Student: The surface this antibody Fv covers is a helical face and the neighboring N-terminal strand of a RelE/StbE family mRNA interferase toxin.

The target is: MIIEFSPKCQKSLIKIKKKNKSLFDKLEKQLLLFQKIPNHPSLRLHKLGGVQVDSWSISIDMSYRLLFYYRPVGQEKRIVFFAVGKHEEVYK

The starting binder is: VH: EVQLQQSGAELVRPGASVKLSCTASGFTKGFQLIHWVKQRPEQGLEWIGRILLIIEFERYAPKFQDKATITADTSSNTAYLQLSSLTSEDTAVYYCTRYIFRVEGPMEYWGQGTTLTVSS VL: DIQMTQTTSSLSASLGDRVTISCRASQDIDDDVNWYQQKPDGTVKLLIYYASILASGVPSRFSGSGSGTDYSLTISNLEQEDIATYFCQQDDYKRYTFGGGTKLEIK

The predicted pose of the binder on its target:
């Protein structure tokens, strides 16, 4: 499944790169790990409940998350990351 | 279904600069990297650097930080490697590779290589 | 920087043989290692990623193993098309270091 980023998420990545290089390094590390070993324990991959139905979360670190959903493309699926931020900020 | 086409062989003089190109076809969306790799005659592979296309973010090997500049034109799906202040040490084949982030195995493609000869 | 060392620079074997190519990292790399095949015509192909996972379309006679600093590529039932140079590569999000390569020839 090919990994994509929404335009809004891309802008957030650019801001993180500029303002918090350490966090961006962790984000790159976790994305590379996700595509190699999607069930790696450090990712803490899980489906979200409540108002964000059909969304999934992976961890960048203790505080920051990346959120994605599956998008069908013909007979395949894509993974679309649409949000990045602190746990309490991305779930609202 | 994805191909990489690299620019043709170059013969250049010491002290000059050169700009090599690498054009990708097929699927162009997604989180992808273009890497540049050097291989001197009868020697191994050396990683030069890469560019993360969607945010135009480059990383370089320390050895190449003052030698190489990696750029991209996303509208034409083309990455560039510029090499400056050329010496005989820069005589090599230069490969570009395309790494597409994909769960259940990355997609990685290699270009055919571009031969650069630096000769007085 | 991490160094990747392949002490065997060339190897000769017979068709049907089982060969093992070794690669050592200068420090623990947590299975962040790939294996590549470069054919004599220069074409390069990913064989193994994350130490042991077979890349798509690669024959099952190829396998990867190891942990920590010591990694191996094994080719079972060697075929004529396996004449190539084999490289290990440390593959981290910011560090990409190749080993020196092991050239495989068939007697």
């Amino acid at each position: 499944m090919i990994i994509e980023f929404s335009p809004k998420c891309q802008k957030s990545l650019i801001k993180i790169k500029k303002k918090n290089k350490s966090l961006f390094d962790k984000l790159e590390k976790q994305l590379l790990l996700f595509q190699k070993i999607p069930n790696h324990p450090s990712l803490r991959l899980h489906k979200l409940g409540g108002v964000q139905v059909d969304s999934w979360s992976i961890s960048i670190d203790m505080s920051y998350r990346l959120l994605f959903y599956y998008r069908p493309v013909g007979q395949e699926k894509r993974i679309v990351f649409f949000a990045v931020g602190k746990h309490e900020e991305v779930y609202k | 279904e994805v191909q990489l086409q690299q620019s043709g062989a170059e013969l250049v003089r010491p002290g000059a600069s050169v700009k090599l190109s690498c054009t990708a076809s097929g699927f162009t969306k997604g989180f992808q990297l273009i890497h540049w790799v050097k291989q001197r005659p009868e020697q191994g592979l050396e990683w030069i650097g890469r560019i993360l296309l969607i945010i135009e973010f480059e990383r370089y090997a320390p050895k190449f930080q003052d030698k190489a500049t990696i750029t991209a034109d996303t509208s034409s799906n083309t990455a560039y490697l510029q090499l400056s202040s050329l010496t005989s040490e820069d005589t090599a084949v230069y490969y570009c590779t395309r790494y597409i982030f994909r769960v259940e195995g990355p997609m990685e493609y290699w270009g055919q290589g571009t031969t650069l000869t630096v000769s007085s | 920087d991490i160094q990747m060392t392949q002490t065997t620079s060339s190897l000769s074997a017979s068709l049907g043989d089982r060969v093992t190519i070794s690669c050592r990292a200068s420090q623990d790399i947590d299975d962040d290692v790939n294996w590549y095949q470069q054919k004599p015509d220069g074409t390069v192909k990913l064989l193994i990623y994350y130490a042991s996972i077979l890349a798509s379309g690669v024959p099952s006679r190829f396998s990867g193993s190891g942990s920590g600093t010591d990694y191996s590529l094994t080719i079972s039932n060697l075929e004529q098309e396996d004449i190539a140079t084999y490289f290990c590569q440390q593959d981290d999000y910011k560090r990409y270091t190749f080993g020196g390569g092991t050239k495989l020839e068939i007697k």

Tutor: Binder residues carry HC or LC, for heavy or light chain, and are numbered sequentially along each; unprefixed residues are the target's. All structures and effects here are model predictions, untested by experiment.

Student: Is binding predicted to be better with HC p.Tyr99Leu/LC p.Tyr49Pro/LC p.Tyr93Arg?

Tutor: No, far worse. In the starting design, our reference, HC Tyr99 lies against Leu32 and hydrogen-bonds to Gln35, LC Tyr49 touches Lys36, and LC Tyr93 covers Asp25, Glu28 and Lys29. The mutant cannot be placed reliably, and no single swap can be blamed.

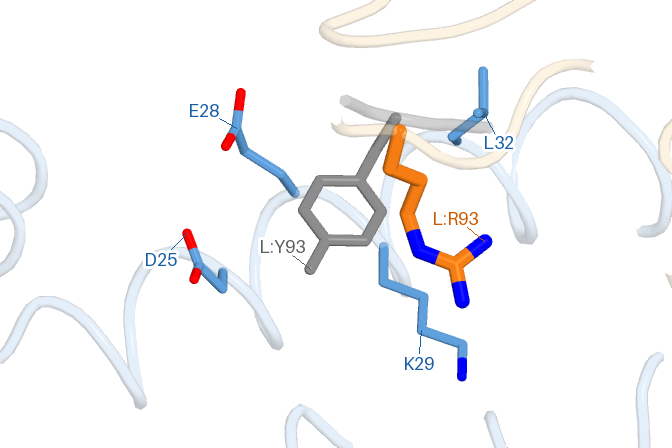
LC p.Tyr93Arg overlaid on the reference pose near Asp25, Glu28, Lys29 and Leu32, with the old side chain gray, the new orange and target residues blue. Each close-up shows one of several predicted models, with close polar atoms joined by dashes; the text counts only contacts that most of the models share.

Student: Does LC p.Tyr93Asp tend to improve or spoil modelled binding?

Tutor: It spoils it badly, leaving no dependable pose. Aspartate removes the broad ring and probably brings negative charge too near Asp25 and Glu28.

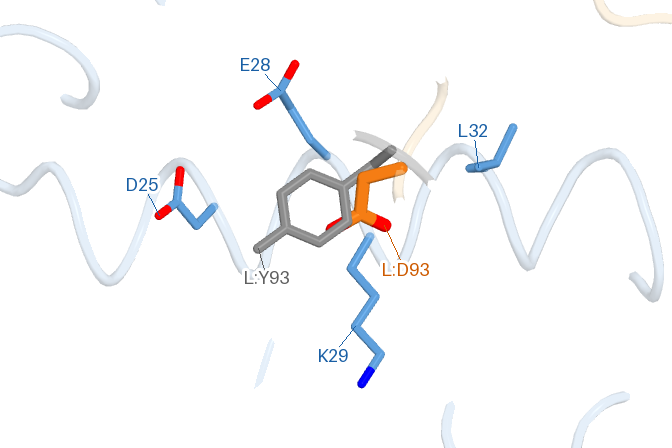
LC p.Tyr93Asp overlaid on the reference pose beside Asp25, Glu28 and Lys29.

Student: Does LC p.Tyr93Lys hurt predicted binding?

Tutor: Yes, severely, and the pose is uncertain. Lysine might seem suited to those acidic neighbors, but both charges fail, suggesting that the ring's packing is what matters.

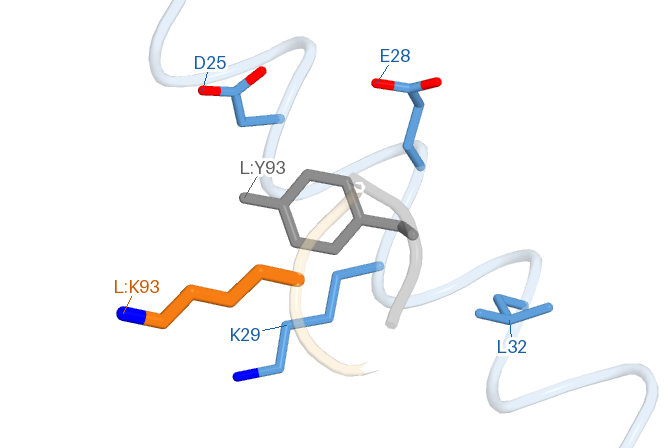
LC p.Tyr93Lys overlaid on the reference pose beside Asp25, Glu28 and Lys29.

Student: Is HC p.Arg59Phe expected to bind better?

Tutor: No, far worse. The arginine forms salt bridges with Asp25 and Glu28, despite nearby Lys21. Phenylalanine cannot replace them, which may explain why no clear pose emerges.

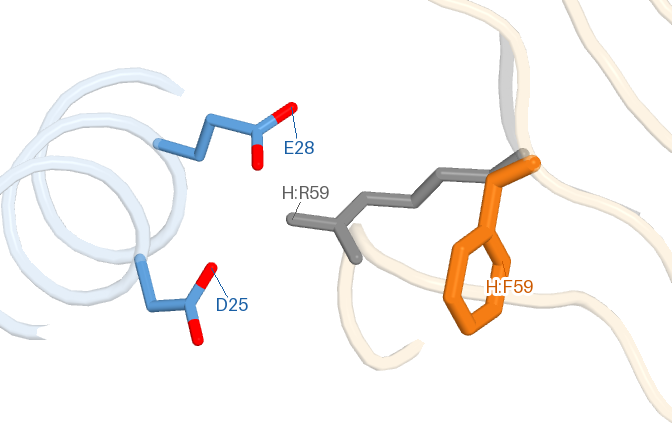
HC p.Arg59Phe overlaid on the reference pose near Asp25 and Glu28.

Student: Would HC p.Phe27Asp/HC p.Phe57Glu/HC p.Tyr99Val improve or spoil computed binding?

Tutor: It spoils it greatly. In the reference, HC Phe27 rests on Ile2 and Arg78, HC Phe57 on Lys17 and Phe24, and HC Tyr99 on Leu32 and Gln35. Losing all these rings plausibly removes too much packing, though the mutant's placement is unreliable.

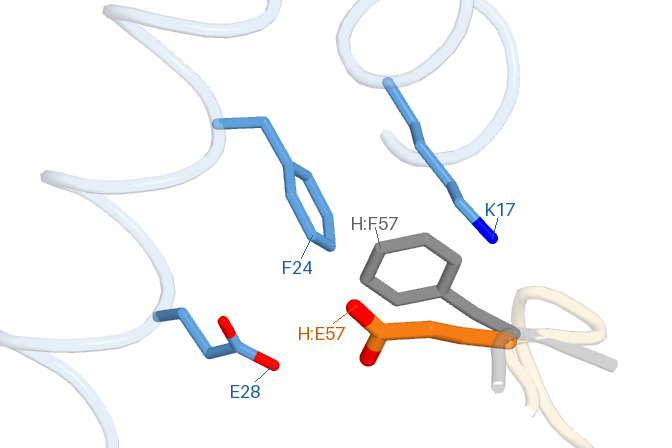
HC p.Phe57Glu with Lys17, Phe24 and Glu28.

Student: Does HC p.Arg59Asn/HC p.Phe101Leu/LC p.Asp92Asn hurt binding in the model?

Tutor: Yes, heavily, with no trustworthy pose. The charge HC Arg59 offers Asp25 and Glu28 disappears, as does the HC Phe101 ring against Ile3, Leu31, Leu32 and Gln35. LC Asp92 has no stable contact to lose, but the effects cannot be separated.

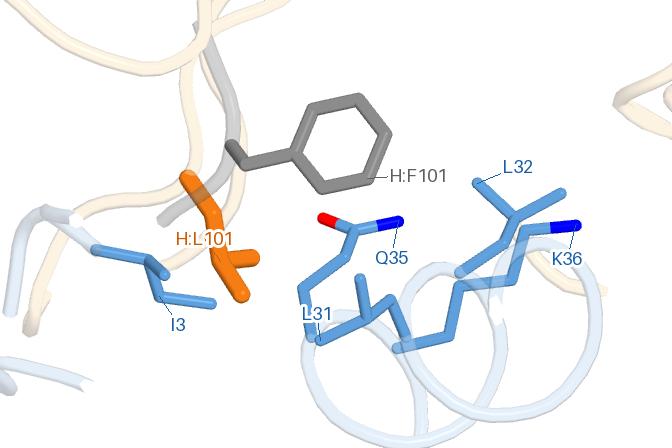
HC p.Phe101Leu overlaid on the reference pose among Ile3, Leu31, Leu32 and Gln35.

Student: Is predicted binding better with HC p.Ile55Phe?

Tutor: Yes, far better, and this becomes the reference. Isoleucine touches Ile14 and Phe24, whereas phenylalanine reaches Phe5, Gln10 and Leu13, probably filling this largely hydrophobic patch more fully. Elsewhere, HC Phe31 gains Leu32 and Gln35, while hydrogen bonds from HC Tyr99 to Gln35 and HC Phe101 to Ile3 disappear.

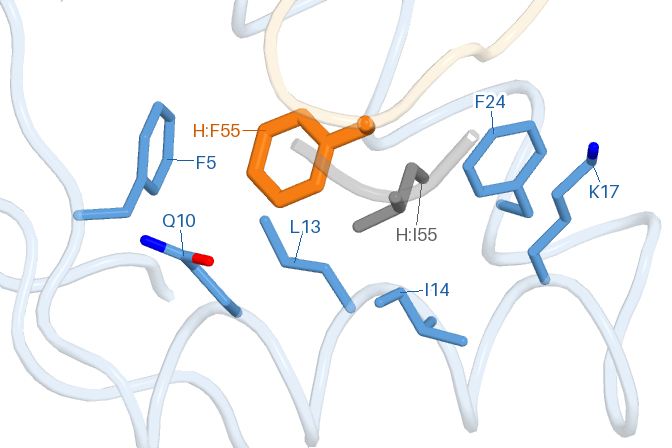
HC p.Ile55Phe among Phe5, Gln10, Leu13, Ile14 and Phe24.

Student: Does HC p.Phe31Val/HC p.Arg102Gln/HC p.Glu104Met tend to improve or spoil modelled binding?

Tutor: Seemingly neither, so the reference stays. HC Val31 keeps Phe5 but gives up Ile3, Leu31, Leu32 and Gln35. HC Gln102, like the arginine, only grazes the target, as does HC Met104, where glutamate has no lasting contact. The hydrogen bonds from HC Tyr99 to Gln35 and HC Phe101 to Ile3 return, perhaps compensating.

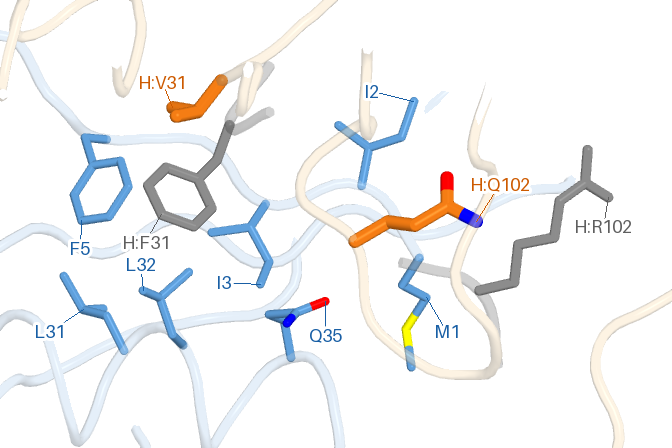
HC p.Phe31Val/HC p.Arg102Gln with Met1, Ile3, Phe5, Leu31 and Gln35.

Student: Does HC p.Leu52Phe/HC p.Phe101Asn/LC p.Tyr49Gln hurt expected binding?

Tutor: Yes, greatly. HC Phe52 retains leucine's contacts with Glu28 and Leu32, and LC Gln49 leans on Lys36, which tyrosine only brushes. HC Asn101 trades packing against Met1, Gln35 and Pro38 for hydrogen bonds to the backbone of Gln35 and Lys36. That may be a poor exchange, but it is not isolated here.

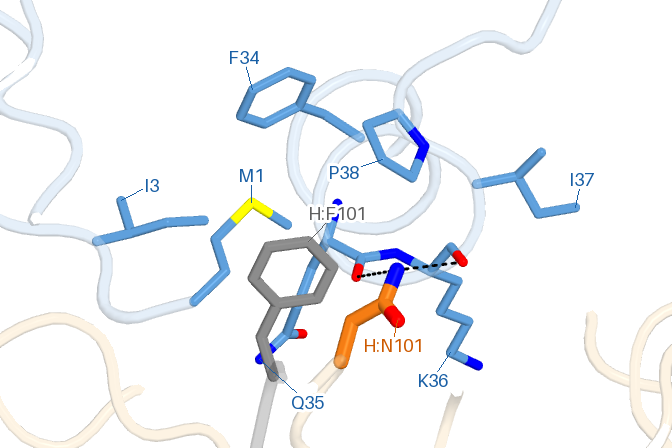
HC p.Phe101Asn near Met1, Gln35, Lys36 and Pro38.

Student: Is computed binding better with HC p.Phe31Val alone?

Tutor: No, about the same, and it is not kept. Valine loses Leu31, Leu32 and Gln35 but preserves packing with Ile3 and Phe5 and the backbone hydrogen bond to Ile3. The large ring appears dispensable in this setting.

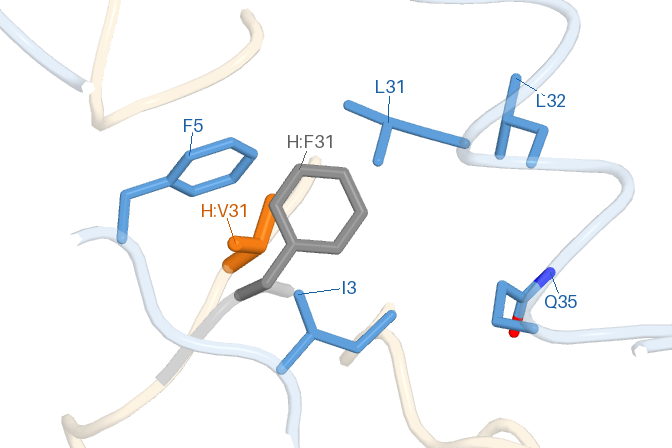
HC p.Phe31Val with Ile3, Phe5, Leu31, Leu32 and Gln35.

Student: Would LC p.Tyr93Glu improve or spoil predicted binding?

Tutor: It spoils it severely, with no convincing pose. Although longer than aspartate, glutamate likewise sacrifices the ring over Asp25, Glu28 and Lys29, and the acids probably repel it.

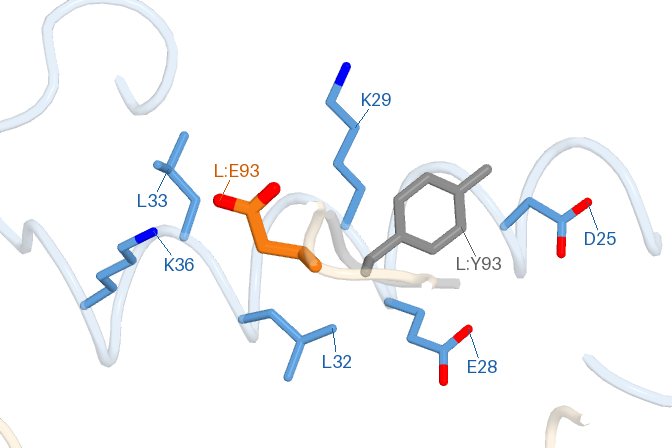
LC p.Tyr93Glu near Asp25, Glu28, Lys29 and Leu32.

Student: Does HC p.Thr28Lys/HC p.Phe57Tyr/LC p.Asp91Pro hurt modelled binding?

Tutor: Yes, it hurts. HC Tyr57 loses Ile14 but adds hydrogen bonds to Lys21 and Asp25, and HC Lys28 loses threonine's faint touch on Ile2. LC Pro91 forfeits the salt bridge and backbone hydrogen bond to Lys36, which may outweigh the gains.

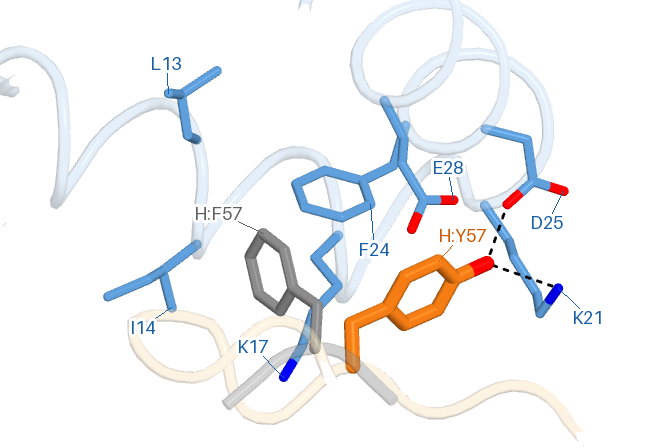
HC p.Phe57Tyr among Ile14, Lys17, Lys21, Phe24 and Asp25.

Student: Is HC p.Phe101Glu/LC p.Asp91Gln/LC p.Tyr93Gln predicted to bind better?

Tutor: No, far worse. It removes one ring from Met1, Gln35 and Pro38, another from Asp25, Glu28 and Lys29, and the charge paired with Lys36. Any of these could matter, and the new contacts are too uncertain to read.

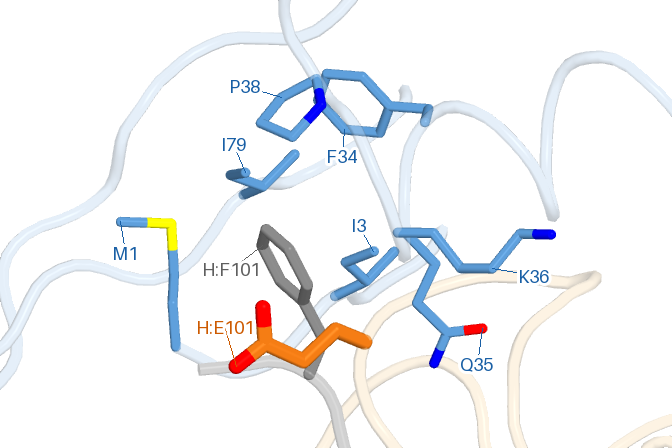
HC p.Phe101Glu overlaid on the reference pose near Met1, Gln35 and Pro38.

Student: Does HC p.Leu52Trp/HC p.Ile54Leu/HC p.Phe57Asp tend to improve or spoil computed binding?

Tutor: It improves it, and all three swaps enter the reference. Where HC Leu52 meets Glu28 and Leu32, tryptophan spans Phe5, Phe24, Leu27, Glu28 and Leu31. HC Ile54 merely skims Gln10, whereas leucine settles against it and Phe5. HC Asp57 loses Ile14, keeps Phe24, and forms salt bridges with Lys17 and Lys21, though Asp25 and Glu28 are close. Fuller packing and charge pairing may both help, but no swap earns sole credit.

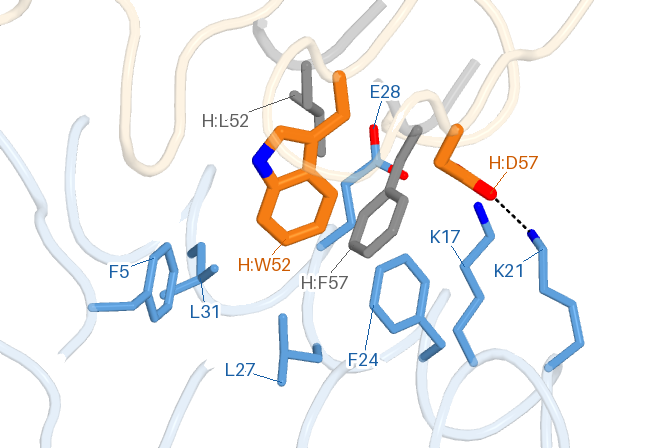
HC p.Leu52Trp/HC p.Phe57Asp with Phe5, Lys17, Lys21, Phe24, Leu27 and Leu31.

Student: Does HC p.Arg102Gln hurt predicted binding?

Tutor: Yes, it hurts, so arginine stays. Arginine brushes Met1 and Glu76; glutamine brushes Met1, Ile2 and Gln35. Such faint contacts explain little, though the backbone hydrogen bond from HC Phe101 to Met1 also goes. The earlier neutral mutant containing this swap loses that bond too, so context probably matters.

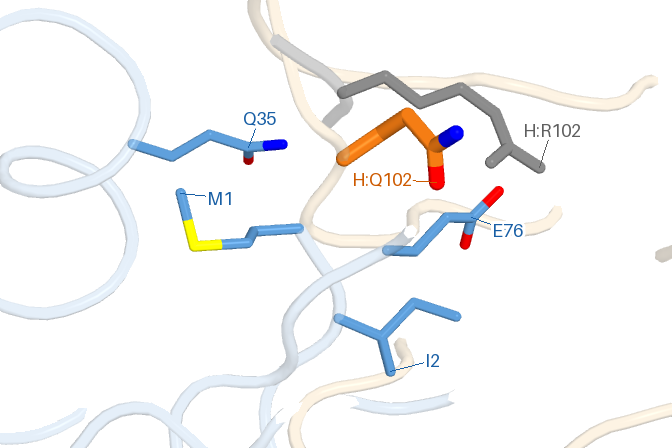
HC p.Arg102Gln near Met1, Ile2, Gln35 and Glu76.

Student: Which design comes out best overall?

Tutor: The one carrying HC p.Leu52Trp/HC p.Ile54Leu/HC p.Ile55Phe/HC p.Phe57Asp, predicted to bind far better than the start, with a confidently modelled interface.

Its sequence is: VH: EVQLQQSGAELVRPGASVKLSCTASGFTKGFQLIHWVKQRPEQGLEWIGRIWLLFEDERYAPKFQDKATITADTSSNTAYLQLSSLTSEDTAVYYCTRYIFRVEGPMEYWGQGTTLTVSS VL: DIQMTQTTSSLSASLGDRVTISCRASQDIDDDVNWYQQKPDGTVKLLIYYASILASGVPSRFSGSGSGTDYSLTISNLEQEDIATYFCQQDDYKRYTFGGGTKLEIK

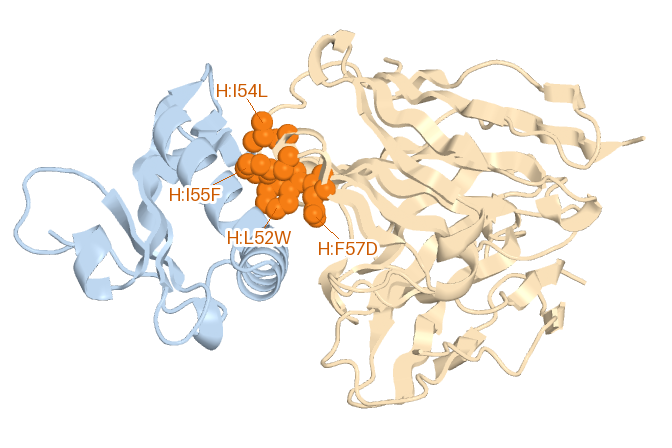
The whole final complex, with the target pale blue, the binder pale orange and side chains that differ from the start as orange spheres.

Student: What does this target want from a binder?

Tutor: The predictions favor bulky hydrophobic side chains in the second heavy-chain loop, most clearly HC Phe55, which ends up against Leu13, Ile14 and Phe24. As a group, they also favor HC Trp52 and HC Leu54 around Phe5, with acidic HC Asp57 by Lys17 and Lys21. HC position 31 pairs with the backbone of Ile3 and accepts phenylalanine or valine where compared.

They favor keeping aromatic LC Tyr93 and positive HC Arg59 by Asp25 and Glu28, along with HC Arg102. On evidence from combined swaps only, they also favor aromatic HC Phe101 by Gln35 and acidic LC Asp91 at Lys36. They argue against putting either charge at LC position 93, giving up those salt bridges, or stripping several interface rings at once.